User: What surface of the Rhizobium BON domain-containing protein does this antibody Fv cover?

Target: MVFKPGTFFGEQPEIEVEFKNHAKLEEDIANALAVAGGIDAADVNVTVDGAGVVLSGSVATQEEIARATAVAEAISGTHPVRNDIAIG

Starting design: VH: EVKLEESGGGLVQPGGSMKLSCVASGIFFDVTGMSWVRQSPEKGLEWVAEIRIKLFNLATHYAASVKGRFTISRDDSKSSVYLQMNNLRPEDTGIYYCTTLKGPNRLLLYWGQGTSLTVSS VL: DIVLTQSPASLAVSLGQRATISCRASESVLSQGYNFLNWFQQRPGQPPKLLIYAASNLESGVPARFSGSGSGTDFSLNIHPMEEDDTAMYFCQQSKGSSLTFGGGTKLEIK

Co-folded model of the target and the binder:
């Protein structure tokens, strides 16, 4: 099942997902980075813990860093996003 | 700098139709949710409609007062969001703001300057 | 819909003093430790501008003299010290419900 009853953050009342599953959130953000375009995400890492979402690794440009943050924020819910990506 | 520019407002008779447009710059539009919020002296600020991003199947939601009459849409290739308004009523009179929705929390972060709609005989 | 009731409707405050605006929700906007309650400032002739999100977090670029507090159903916006540029309408707004709703607004001006 793609959806199940649970806590909802006011963003998608027709879609109920388990927001406390950190591994699922990491996977969702990583998939979004891969499919959104405009980022070479091969060397971008996503880590989710109790403090939030951390993006790390490397990309070619500052615009790619900013876009990666925007993509992660579109998914992260109440988890703050911190960007530790380097240009390399 | 983020810039949202609404257009298409004006004077229209009850029962008429109007389409509002909003062009965005300075954001990654294809991964930014969009919304319309209106304001009038009588009702204050009133959320009207929202449209999600492609990752969320472009899902739409409407305030009960406009459902069935208004249609929100987006064109990511033009960085634009639209509001088609049909069967307009005097109660729809107000300033219509285009807004961004930040994340699943639906945070209304950036706002345009608004476009005025008057529905009157 | 979740109804937000602001008080007072109008408030005049002397320069340098404290302004306090209240917002009461018809049902709790708290979910899993997160308060879906935001505050907006609207200066004359301008659109609303986000000040505070999640009850107490200052949006980037907002002066530290703004602060928010509260949880569940009862919230407050504080401005201290009051400055001339703070003359504006202030709105609370919730995003827990399927419909986003706003409070009726509070007009704040210099006494």
């Amino acid at each position: 099942m793609v959806f199940k009853p649970g806590t909802f953050f006011g963003e998608q009342p027709e879609i109920e997902v388990e927001f406390k599953n950190h591994a699922k959130l990491e996977e969702d953000i990583a998939n979004a980075l891969a499919v959104a375009g405009g980022i070479d995400a091969a060397d971008v890492n996503v880590t989710v813990d109790g403090a939030g979402v951390v993006l790390s690794g490397s990309v070619a440009t500052q615009e790619e860093i900013a876009r990666a943050t925007a993509v992660a924020e579109a998914i992260s819910g109440t988890h703050p996003v911190r960007n530790d990506i380097a240009i390399g | 700098e983020v810039k949202l520019e609404e257009s298409g407002g004006g004077l229209v008779q009850p029962g008429g139709s109007m389409k509002l447009s909003c062009v965005a710059s300075g954001i990654f539009f294809d991964v930014t949710g969009m919304s319309w919020v209106r304001q009038s002296p009588e009702k204050g600020l009133e959320w009207v409609a929202e449209i999600r991003i492609k990752l969320f199947n472009l899902a739409t939601h409407y305030a009960a007062s406009v459902k069935g009459r208004f249609t929100i849409s987006r064109d990511d290739s033009k960085s634009s969001v639209y509001l088609q308004m049909n069967n307009l009523r005097p109660e729809d009179t107000g300033i219509y703001y285009c807004t961004t929705l930040k994340g699943p929390n639906r945070l209304l972060l950036y706002w345009g300057q608004g476009t005025s709609l008057t529905v009157s005989s | 819909d979740i109804v937000l009731t602001q008080s007072p409707a109008s408030l005049a405050v002397s320069l340098g003093q404290r302004a306090t605006i209240s917002c009461r929700a018809s049902e709790s906007v708290l979910s899993q430790g997160y308060n879906f309650l935001n505050w907006f400032q609207q200066r004359p002739g301008q659109p609303p501008k986000l000040l505070i999100y999640a009850a107490s977090n200052l949006e980037s670029g907002v002066p530290a003299r703004f602060s928010g507090s509260g949880s569940g159903t009862d919230f407050s916006l504080n401005i201290h010290p009051m400055e001339e540029d703070d003359t504006a309408m202030y709105f609370c707004q919730q995003s827990k419900g399927s419909s986003l709703t706003f409070g009726g607004g509070t007009k704040l001006e210099i006494k």

Expert: It covers a largely helical face and an adjoining loop. In CDR-H1, VH Phe28 and Val31 lie along the target helix spanning Glu63 to Val71, and VH Asp30 forms a salt bridge with target Arg67. CDR-H2 reaches target Val35 and Ile75, while CDR-H3 and CDR-L1 meet the stretch from Ile75 to Thr78. Numbering is sequential along each chain. Every structure and outcome here is computed, and none is measured.

User: What does VH Ala59 to Trp do as a first step?

Expert: Predicted binding is improved. Alanine at this CDR-H2 position has no lasting contact, whereas the broad indole ring reaches target Phe3, Gln12 and Pro13, probably burying more surface. The antibody also shifts, picking up target Ile15 and Phe19. This becomes the template, the best design so far, on which edits are made.

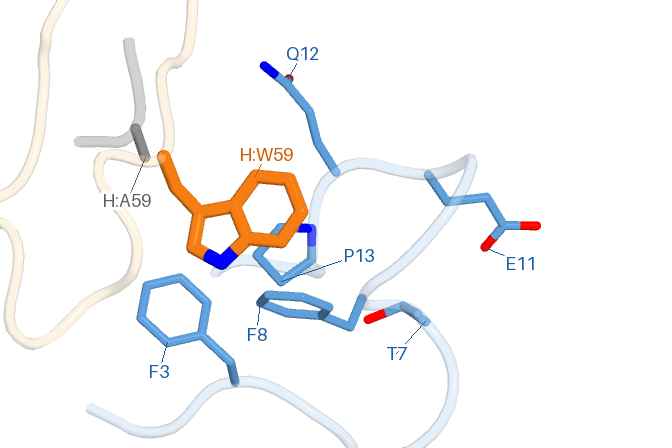
VH Ala59 to Trp near target Phe3, Gln12 and Pro13, with the old side chain gray, the new orange and target residues blue. In every panel, a dashed line is a polar contact in that particular model; the discussion ignores those that don't recur across predictions.

User: What about VH Phe56 to Leu, Lys102 to Gln and Pro104 to Leu together?

Expert: Computed binding goes up, and all three join the template. In CDR-H2, Leu56 keeps target Phe3 but releases Ile75. In CDR-H3, Gln102 gives up lysine's salt bridge to target Glu73, and Leu104 retains target Met1 and Ile75 but not Gly77. Elsewhere, VH Asn105 gains target Thr78, while some contacts with target Ile15 and Phe19 disappear. These changes, mostly losses, do not explain the gain, and no single edit can take the credit.

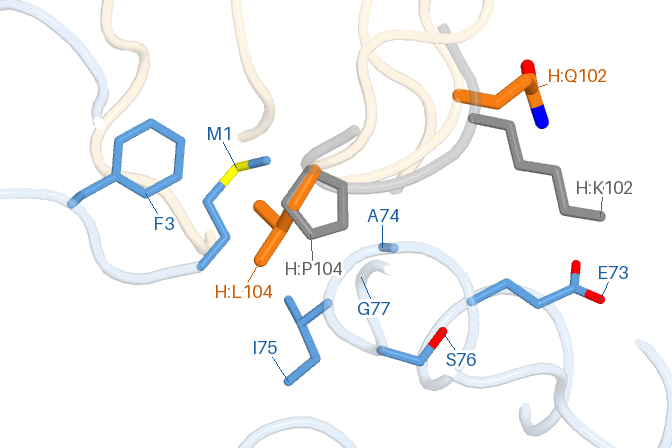
VH Pro104 to Leu and Lys102 to Gln, with target Met1, Glu73, Ile75 and Gly77.

User: And changing VH Trp59 to Ala again?

Expert: Predicted affinity falls. The contacts with target Phe3, Gln12 and Pro13 vanish and the antibody moves, suggesting that the large ring still matters alongside the newer edits. The template keeps tryptophan.

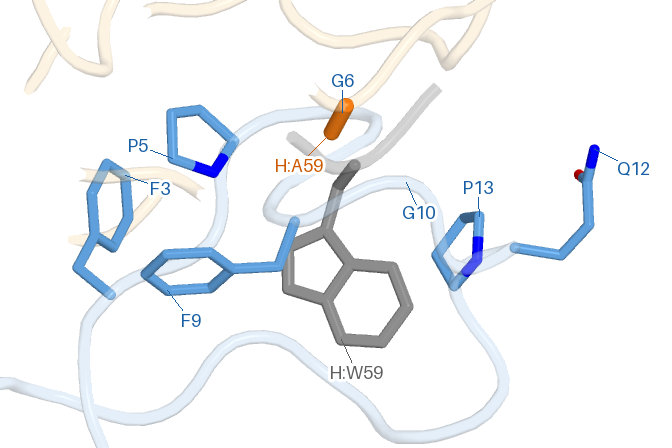
VH Trp59 to Ala beside target Phe3, Gln12 and Pro13.

User: How does VH Val31 to Arg fare?

Expert: It comes out far behind in the prediction. Valine sits against target Ala70 and Val71, a nonpolar patch of helix. With arginine, the antibody cannot be placed reliably, so its contacts are unknown. A long, charged side chain probably fits that patch poorly.

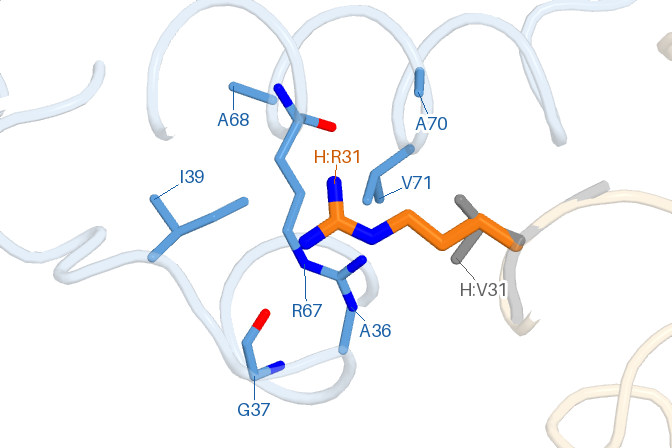
VH Val31 to Arg, overlaid on the template's placement, near target Arg67, Ala70 and Val71.

User: The next step combines VH Asp30 to Pro, Arg52 to Pro and Leu104 to Ala. What happens?

Expert: Computed binding goes down sharply, with no dependable model of the complex. In the template, these residues supply the salt bridge to target Arg67, a contact with Ile15, and contacts with Met1 and Ile75, respectively. Prolines could distort CDR-H1 and CDR-H2, and alanine offers less nonpolar surface, but their effects cannot be separated.

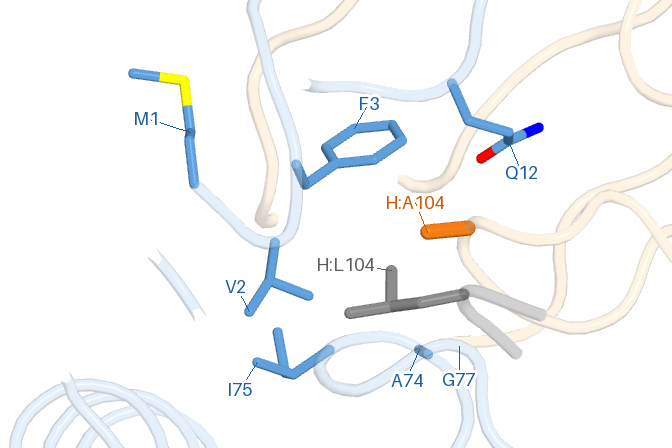
VH Leu104 to Ala, with target Met1, Ile75 and Gly77.

User: What about VH Asn105 to Ile?

Expert: Predicted affinity rises, and the edit enters the template. Asparagine in CDR-H3 touches target Gly77 and Thr78 and hydrogen-bonds to the Gly77 backbone. Isoleucine loses that bond but keeps both neighbors, and VH Leu104 now reaches Gly77 too. A snug fit of its branched side chain may outweigh a hydrogen bond that water could also supply.

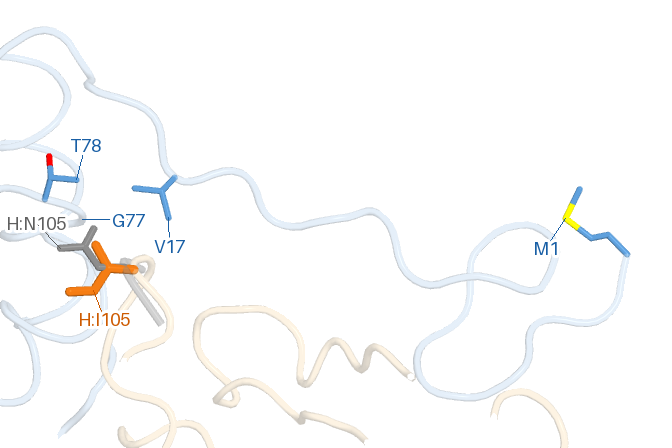
VH Asn105 to Ile beside target Gly77 and Thr78.

User: Does VL Gln32 to Asp change anything?

Expert: Predicted binding is essentially unchanged. Glutamine in CDR-L1 only grazes target Glu18. Aspartate makes fuller contact, though between like charges, and VL Phe36 loses target Thr78. The template retains glutamine.

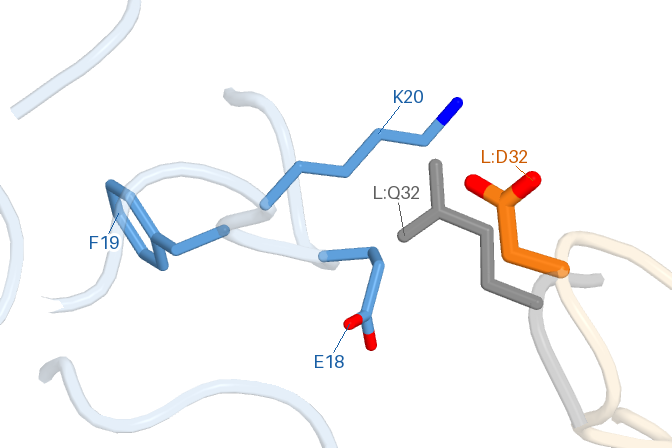
VL Gln32 to Asp near target Glu18, Phe19 and Lys20.

User: How about VH Phe28 to Arg, VH Leu55 to Ile and VL Ser98 to Arg?

Expert: The combination is expected to hurt badly, and it yields no trustworthy arrangement. In the template, VH Phe28 lies across target Glu63, Ala66, Arg67 and Ala70, VH Leu55 meets target Ala32 and Val35, and VL Ser98 in CDR-L3 has no consistent partner. Trading a ring for a positive charge beside target Arg67 is a plausible cause, but this step does not isolate it.

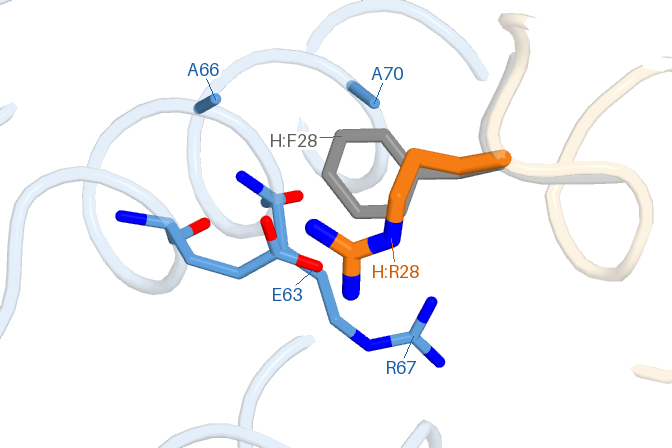
VH Phe28 to Arg, superimposed on the template's placement, with target Glu63, Ala66, Arg67 and Ala70.

User: And VH Arg52 to Lys?

Expert: Predicted binding is reduced, so arginine stays. It rests on target Ile15 from CDR-H2, whereas lysine finds no stable contact. Both are positive, so arginine's reach and flat end probably matter more than its charge.

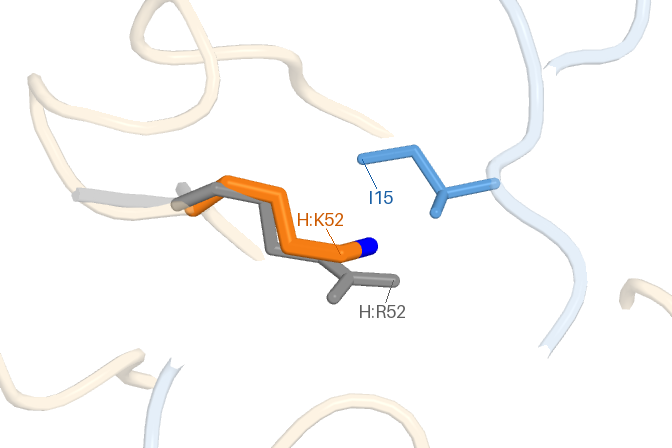
VH Arg52 to Lys beside target Ile15.

User: What does VH Ile105 to Leu do?

Expert: Predicted affinity falls steeply. Leucine keeps target Gly77 but exchanges Thr78 for Phe19 as the antibody shifts. CDR-H3 gains a backbone hydrogen bond with target Ser76 and contact with His79, yet VH Leu104 loses target Gly77, VL Tyr34 loses Thr78 and VL Phe36 loses Val17. Since the two side chains are isomers, the fit seems to depend on where they branch.

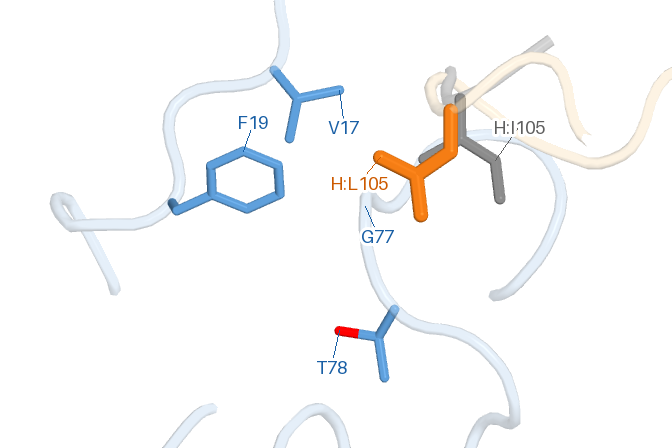
VH Ile105 to Leu among target Val17, Phe19, Gly77 and Thr78.

User: What about VH Gly103 to Phe?

Expert: Computed binding goes down by a wide margin. This CDR-H3 glycine just brushes target Glu73 and Ala74. Phenylalanine contacts target Glu73 and His79 and adds a backbone hydrogen bond to Glu73. However, the antibody is displaced, and despite new VL contacts, VH Leu55 loses target Val35, VH Leu104 loses Gly77 and VH Ile105 loses Thr78. The template's arrangement probably lacks room for a ring here.

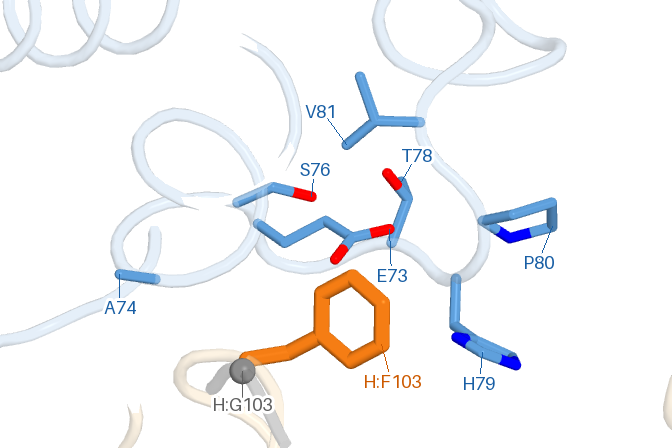
VH Gly103 to Phe, with target Glu73, Ala74 and His79.

User: How does VL Phe36 to Lys turn out?

Expert: Predicted binding is greatly reduced. The CDR-L1 ring spans target Val17 and Thr78, while lysine merely skims Glu18. The antibody resettles, gaining target Ser76 and His79 but separating VH Ile105 from Thr78. A nearby opposite charge apparently cannot replace the aromatic packing.

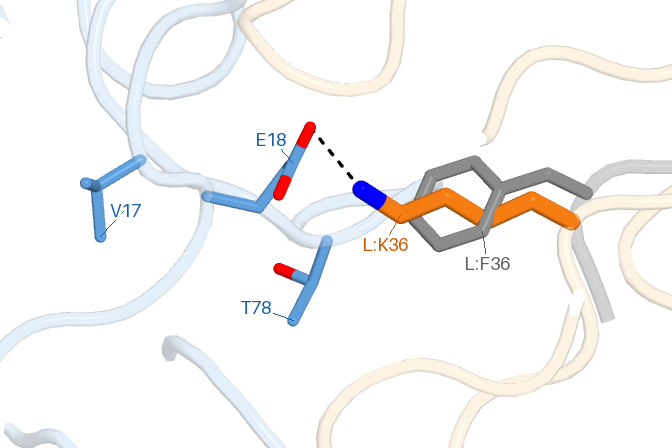
VL Phe36 to Lys near target Val17, Glu18 and Thr78.

User: What if VH Asp30 to Glu, VH Ile105 to Trp and VL Gln32 to Glu come together?

Expert: They come out far behind in the prediction, and their contacts are too uncertain to describe. The template residues pair with target Arg67, sit against Gly77 and Thr78, and lightly touch Glu18, respectively. Tryptophan may crowd the target loop, although either glutamate could contribute.

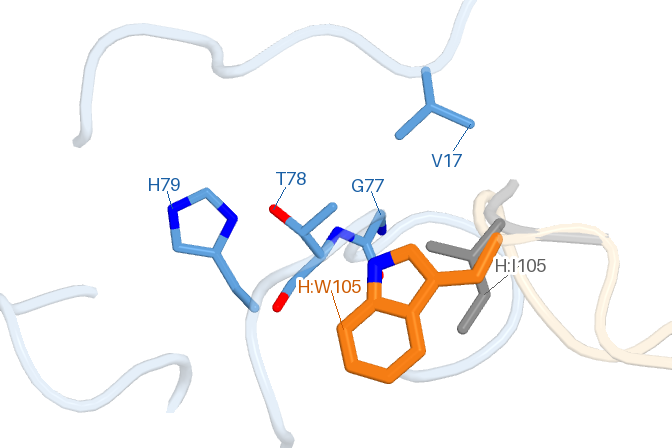
VH Ile105 to Trp, overlaid on the template's placement, near target Val17, Gly77 and Thr78.

User: And VH Leu55 to Tyr?

Expert: Computed binding stays about level. Tyrosine preserves leucine's contacts with target Ala32 and Val35 and adds Ile75 as the antibody shifts. This CDR-H2 site seems to accept a larger side chain without rewarding it, so the template keeps leucine.

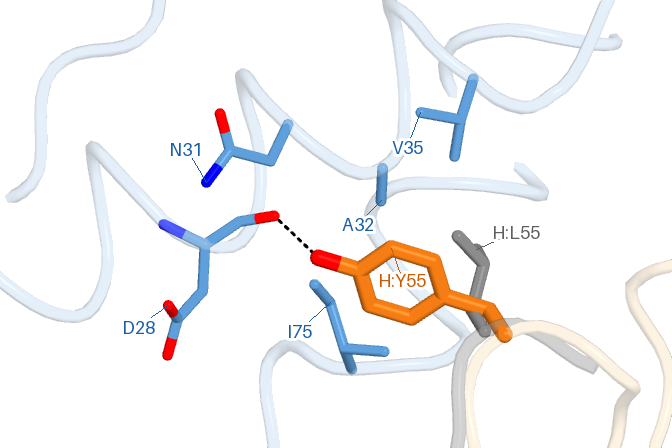
VH Leu55 to Tyr, with target Ala32, Val35 and Ile75.

User: What does VH Arg52 to Tyr do?

Expert: Predicted affinity hardly moves, and the template stands. Tyrosine trades arginine's contact with target Ile15 for one with Pro5. That fits the idea that a flat group, which lysine lacks, is useful here.

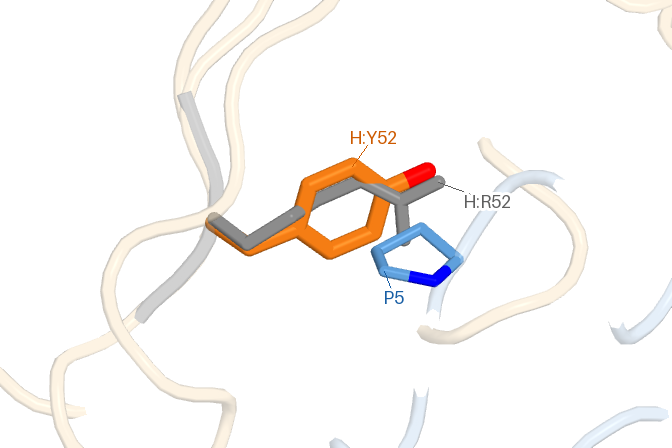
VH Arg52 to Tyr near target Pro5, with the template overlaid on the variant's placement.

User: Which design is best overall?

Expert: The template carrying VH Phe56 to Leu, Ala59 to Trp, Lys102 to Gln, Pro104 to Leu and Asn105 to Ile comes out far ahead of the start in the prediction, with a confidently modelled interface.

Final design: VH: EVKLEESGGGLVQPGGSMKLSCVASGIFFDVTGMSWVRQSPEKGLEWVAEIRIKLLNLWTHYAASVKGRFTISRDDSKSSVYLQMNNLRPEDTGIYYCTTLQGLIRLLLYWGQGTSLTVSS VL: DIVLTQSPASLAVSLGQRATISCRASESVLSQGYNFLNWFQQRPGQPPKLLIYAASNLESGVPARFSGSGSGTDFSLNIHPMEEDDTAMYFCQQSKGSSLTFGGGTKLEIK

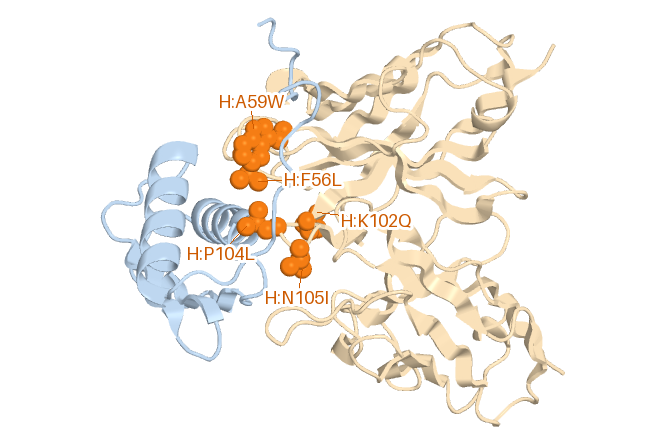
The whole final complex, with the target pale blue, the binder pale orange and side chains that differ from the start as orange spheres.

User: What does this target want from a binder?

Expert: The predictions favor closely fitted, mostly nonpolar side chains. On the target's helices, that means a small hydrophobic residue like VH Val31 against Ala70 and Val71, and leucine or tyrosine at VH position 55 against Ala32 and Val35. The VH Phe28 ring, the VH Asp30 salt bridge and VH Leu104 also carry the modelled interface, though they are only edited in combinations.

Against the target's loops, the predictions favor the large ring of VH Trp59 by Gln12 and Ile15, the beta-branched VH Ile105 on Gly77 and Thr78, and the aromatic VL Phe36 across Val17 and Thr78. Arginine or tyrosine serves at VH position 52.

They disfavor lysine there, positive charge replacing VH Val31 or VL Phe36, bulk at VH Gly103, and even leucine for VH Ile105. New contacts deserve caution when the antibody moves to make them: each step that shifts it onto target His79 while loosening its hold on Thr78 has much lower predicted binding.